# Reviewing a minibinder for MraZ

A tryptophan, set among valine and isoleucine side chains, marked the binding site on the transcriptional regulator MraZ from Neisseria gonorrhoeae. Variants of a 94-residue minibinder were ranked against this surface. All structures and binding outcomes came from computation, with nothing measured in a laboratory.

Target sequence: MFGGAHELSIDSKGRLAVPAKFRDILSRLYTPAVVATLESKHKLLMYPVAEWEKVAAQLLNLKVADNPVLRRFQNLLLHNAEILEWDSAGRVLVPAGLRKRVDFDREVVLVGRANRLELWGREQWEAEMVQALDDDPDELAFQLSQTDLQL

Starting binder: SRRAVLEAVQRVLSEAQRQMQAAAQAGEVREEQIELVLASSKLKFKIRLFELRRRGLIDFEEADAAQEVVDEALDEIAEEFVEVARELLRERHQ

The binder's second helix formed the interface. In its middle, Leu43 rested against the target's Trp52, Ala81, Glu82 and Ile83. Near its beginning, Glu32 paired with target Arg71, and Leu36 lay against target Gln74, Asn75, Leu78 and His79. Toward its end, Phe50 covered target Pro32 and Ala33, and Arg53 paired with target Glu85.

Every mutation was in the binder, and each candidate was built from and compared with the best design so far.

## Along the contact helix

The first candidate, with glutamate in place of Leu36 and asparagine in place of Arg53, ranked far lower. Glu36 no longer reached target Asn75 or His79, and Asn53 lost the salt bridge to target Glu85, although binder Arg54 took it up. A charge beside target Leu78 may have been costly.

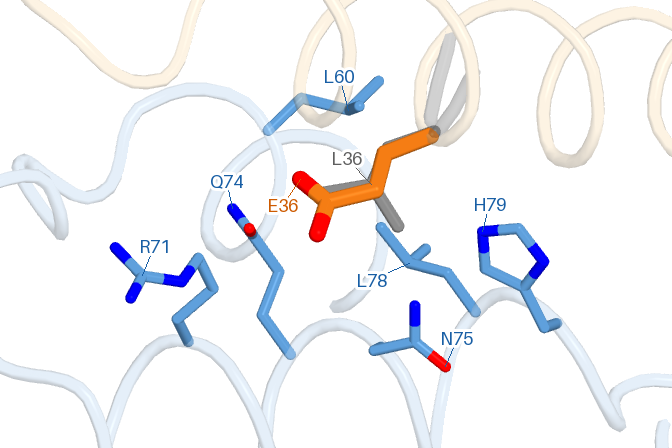
Glutamate (orange) in place of Leu36 (gray), with target residues in blue, including Gln74, Asn75, Leu78 and His79. The close-ups each come from a single predicted structure, whose polar contacts are dashed; the text goes by what most predictions agree on, which may be fewer bonds.

Isoleucine in place of Gln19, lysine in place of Gln33, methionine in place of Ile47 and asparagine in place of Arg53 made a far poorer predicted binder. Met47 touched more of the target, but position 53 again lost target Glu85. That shared loss was a plausible, unisolated cause.

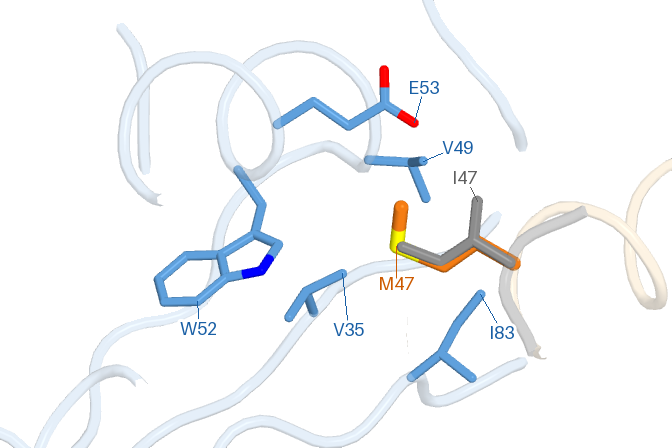
Methionine in place of Ile47, with target Val49, Glu53 and Ile83.

With tryptophan in place of Gln33 and valine in place of Ile47, the design was predicted to bind worse. Both positions kept their respective contacts with the target's Leu60 backbone and Val49. The loss of binder Glu32's salt bridge to target Arg71 may have mattered more.

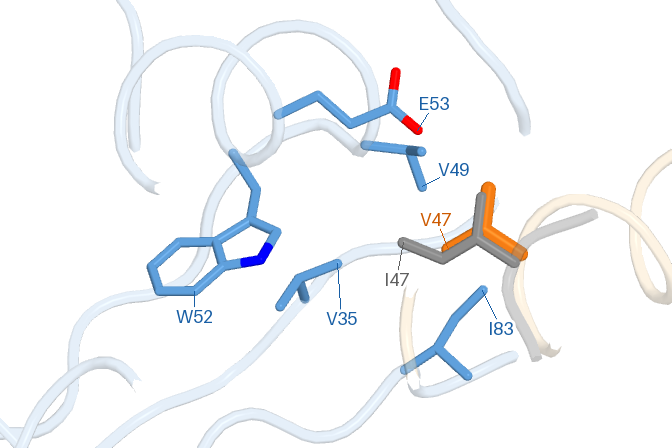
Valine in place of Ile47, near target Val49, Trp52 and Ile83.

Combining methionine in place of Ala39, tyrosine in place of Leu43 and asparagine in place of Lys44 was predicted to be severely damaging. The binder could no longer be placed reliably. Ala39 had fitted against target His79 and Leu43 against target Trp52, so larger side chains may have overcrowded the interface.

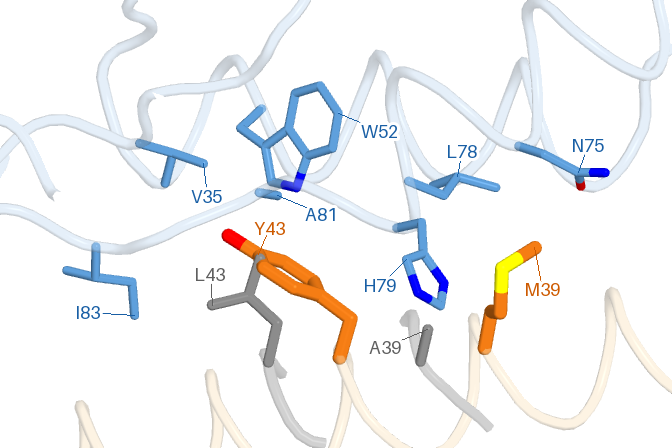
Tyrosine in place of Leu43 and methionine in place of Ala39, with target Trp52, His79 and Ile83.

Lysine in place of Gln33 with alanine in place of Arg53 was predicted to diminish binding. Lys33 preserved the hydrogen bond to the target's Leu60 backbone, while Ala53 lost target Glu85, again suggesting a role for the arginine.

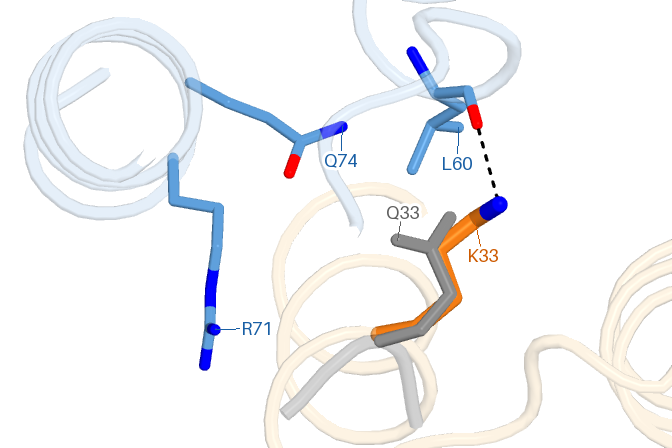
Lysine in place of Gln33, beside target Leu60, Arg71 and Gln74.

Serine in place of Glu35 and alanine in place of Ser40 were predicted to be tolerated, leaving the rank about level. Position 35 still only grazed target His79, and Ala40 met target Leu60 as serine had, so the hydroxyl at position 40 seemed dispensable.

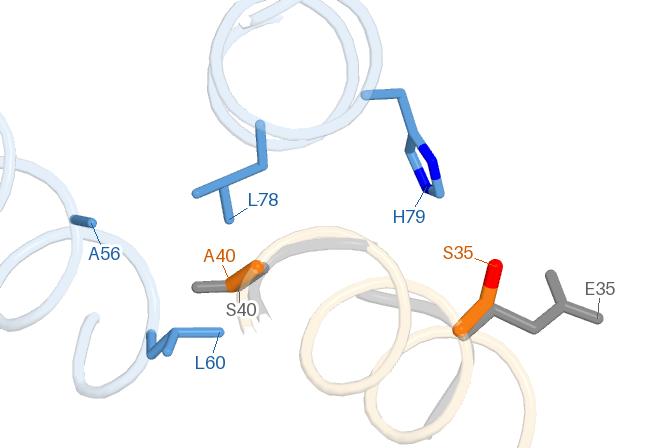
Alanine in place of Ser40 and serine in place of Glu35, with target Leu60 and His79.

A candidate carrying aspartate in place of Gln33, methionine in place of Leu36 and tyrosine in place of Lys46 ranked lower. Asp33 traded the backbone hydrogen bond for a salt bridge to target Arg71. Met36 lost target Asn75 and His79, and Tyr46 only brushed target Ile83, so reduced packing may have outweighed the new pairing. The starting binder remained the best design so far.

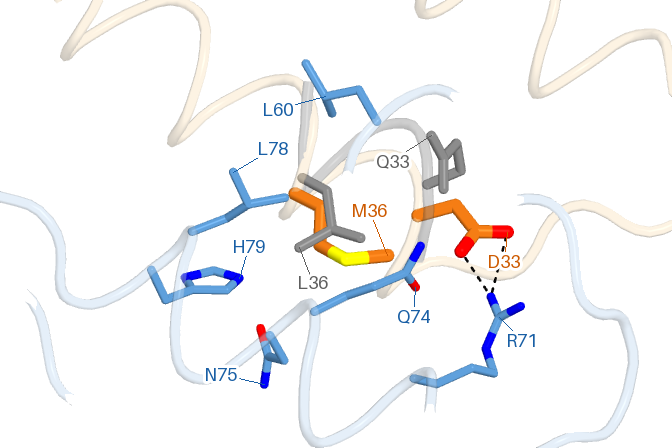
Methionine in place of Leu36 and aspartate in place of Gln33, with target Arg71, Gln74 and Leu78.

## The target helix from Arg71 to His79

Leucine in place of Gln19 together with glutamine in place of Val29 was predicted to boost binding, and both were carried forward. In the binder's loop, Gln29 hydrogen-bonded to target Arg71, where valine had made no lasting contact. Leu19 lost a glancing contact with target Leu60, making the loop the likelier, though unproven, contributor.

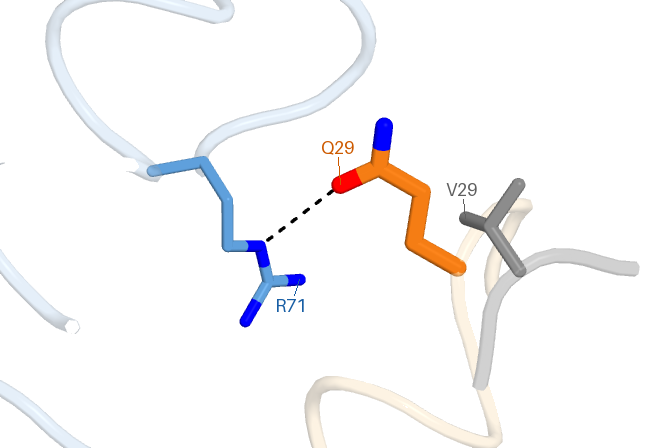
Glutamine in place of Val29, with target Arg71.

Serine in place of Glu35 and asparagine in place of Leu36 left predicted binding essentially unchanged and were not kept. Asn36 hydrogen-bonded to target Gln74, Asn75 and His79, which leucine had simply rested against, and Ser35 also bonded to that histidine. Lost contacts, including binder Gln33's bond to the target backbone, may have offset these gains.

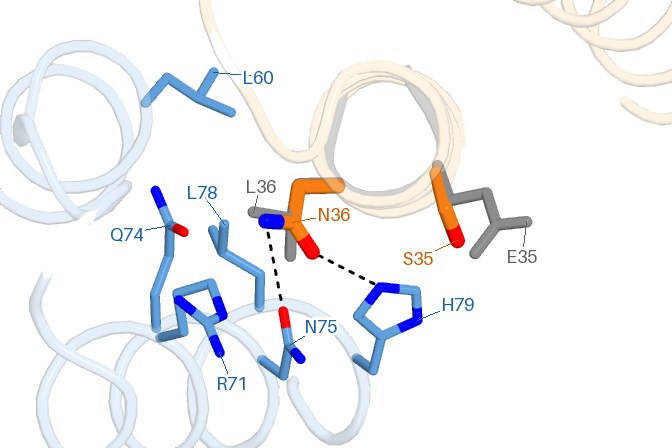
Asparagine in place of Leu36 and serine in place of Glu35, with target Gln74, Asn75 and His79.

Asparagine in place of Leu36, this time with glutamine in place of Arg54, ranked slightly higher and became the best design so far. Asn36 made the same hydrogen bonds and still touched target Leu78, while Gln54 had less contact with target Pro32 than arginine did. A neutral amide appeared compatible with the polar patch around position 36, though neither mutation was tested alone.

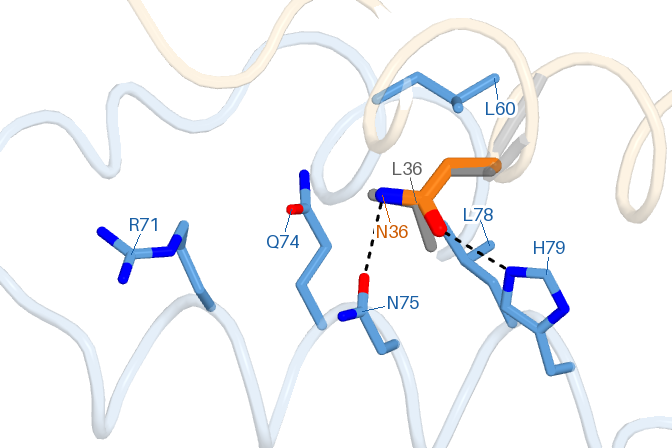
Asparagine in place of Leu36, among target Gln74, Asn75, Leu78 and His79.

## Around target Trp52 and Glu53

Serine in place of Ala39 and isoleucine in place of Leu43 gave a poorer predicted binder. Ser39 added a hydrogen bond to target His79, but Ile43 lost target Trp52. Isoleucine branches closer to the backbone than leucine, a shape that may have fitted this pocket less well.

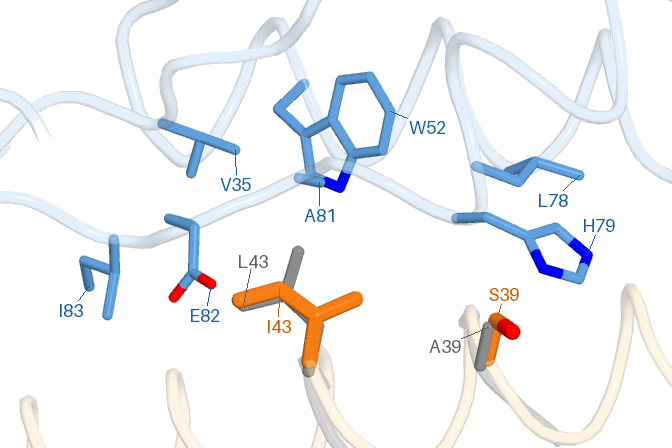
Isoleucine in place of Leu43 and serine in place of Ala39, with target Trp52, His79 and Ile83.

With valine in place of Asn36 and asparagine in place of Ile47, the candidate was predicted to bind far worse. Val36 stayed in contact but gave up the hydrogen bonds. Asn47 gained one to target Glu53, yet put a polar group against the target's hydrophobic Val49. Either change could have been costly.

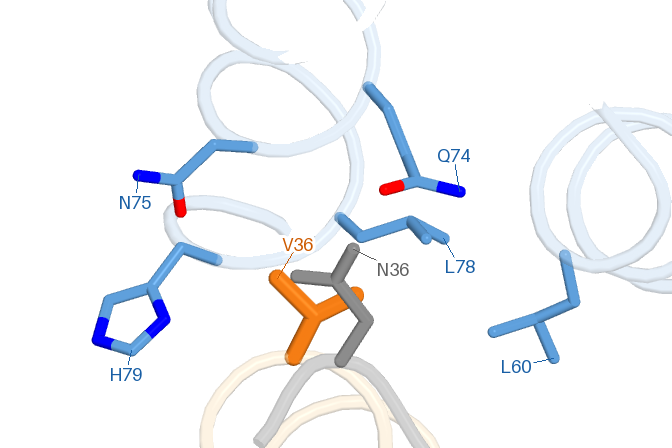
Valine in place of Asn36, with target Gln74, Asn75, Leu78 and His79.

Leucine in place of Lys44 and alanine in place of His93 ranked about the same and were left behind. Leu44 made fuller contact with target Glu53 than lysine had, although a hydrocarbon offers little to a carboxylate. Position 93 stayed off the interface.

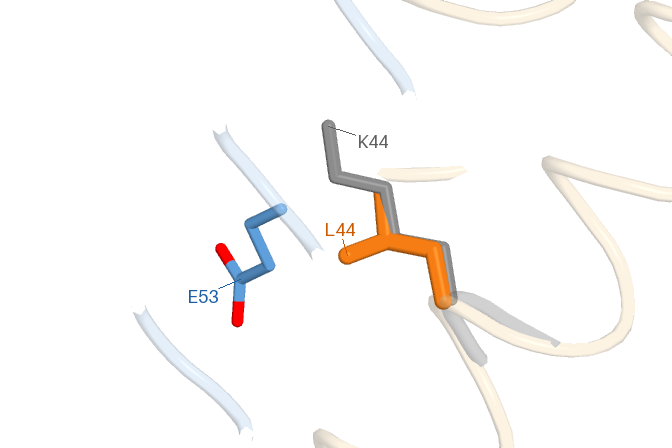
Leucine in place of Lys44, beside target Glu53.

## The binder's loop and the periphery

Glutamine in place of Leu19, proline in place of Glu28, isoleucine in place of Gln29 and glutamine in place of Arg55 were predicted to be tolerated without gain, and were not retained. Ile29 extended the loop's contact from target Arg71 to Val64, and touched target Ala65 as Glu28 had. Pro28 removed a negative charge near target Asp66. The loss of binder Arg48's salt bridge to target Glu53 may have cancelled any benefit.

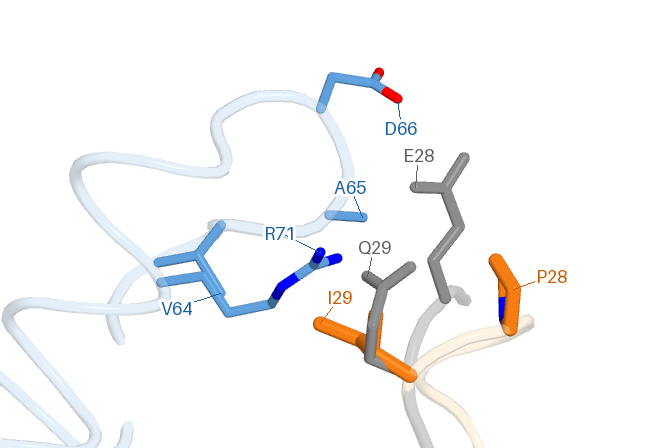
Isoleucine in place of Gln29 and proline in place of Glu28, with target Val64, Ala65, Asp66 and Arg71.

Valine in place of Gln29, alanine in place of Arg30, serine in place of Glu35 and alanine in place of Ser40 produced a better predicted binder, which was carried forward. Val29 touched target Ala65 as well as Arg71, Ser35 hydrogen-bonded to target His79, and Ala40 stayed against target Leu60. Binder Glu28 no longer sat near target Asp66, while position 30 had no stable contact before or after. The mutations at 35 and 40 had been neutral earlier, so the gain may have depended on the other two or on the changed background, including Asn36.

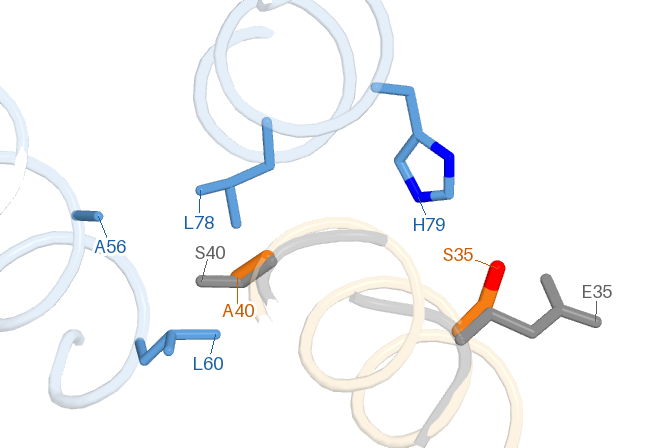
Alanine in place of Ser40 and serine in place of Glu35, with target Ala56, Leu60, Leu78 and His79.

Alanine in place of Leu6, lysine in place of Leu38 and alanine in place of Glu61 were predicted to be slightly advantageous and were kept. None of these positions engaged the target before or after, so the contacts did not explain the gain.

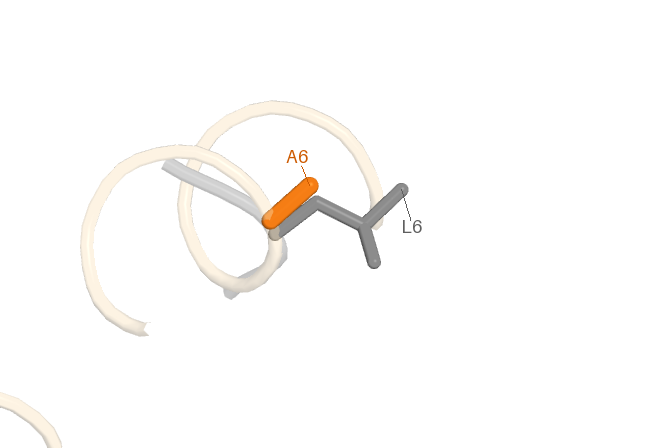
Alanine in place of Leu6, with no target residue near enough to show.

## The whole interface

That candidate was the best overall, ranking far above the start with a confidently predicted interface.

Final binder: SRRAVAEAVQRVLSEAQRLMQAAAQAGEVAEEQISNVKAASKLKFKIRLFELRQRGLIDFAEADAAQEVVDEALDEIAEEFVEVARELLRERHQ

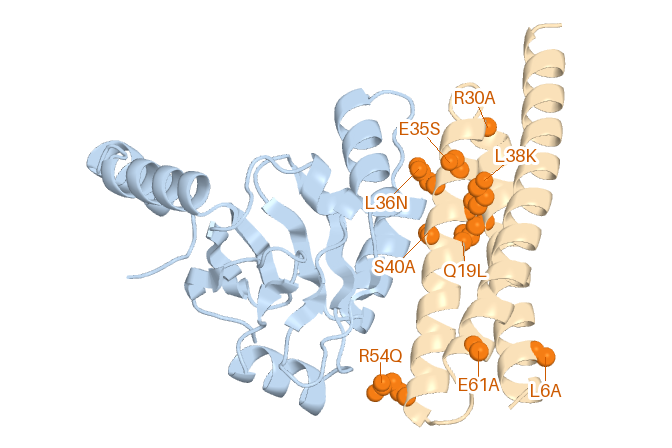
The final complex, with the target pale blue, the binder pale orange and side chains that differ from the start as orange spheres.

The predictions favored a helix with a closely fitted hydrophobic face. On the binder, that meant leucine at 43 against target Trp52, isoleucine at 47 against target Val49, and small residues at 39 and 40 against target His79 and Leu60. Phe50, never varied, extended this face over target Pro32 and Ala33.

Around it, they favored a binder with glutamate at 32 for target Arg71 and arginines at 48 and 53 for target Glu53 and Glu85, though only 53 was mutated. Asparagine at 36 and glutamine at 33 supplied hydrogen bonds near target Gln74, with leucine at 36 ranking similarly. Loop position 29 accepted valine, glutamine or isoleucine.

Because mutations came in groups, the cautions remained inferences. The predictions disfavored combinations that added bulk at 39 and 43, put isoleucine at 43, replaced Ile47 or Gln33, placed glutamate, methionine or valine at 36, or removed Arg53.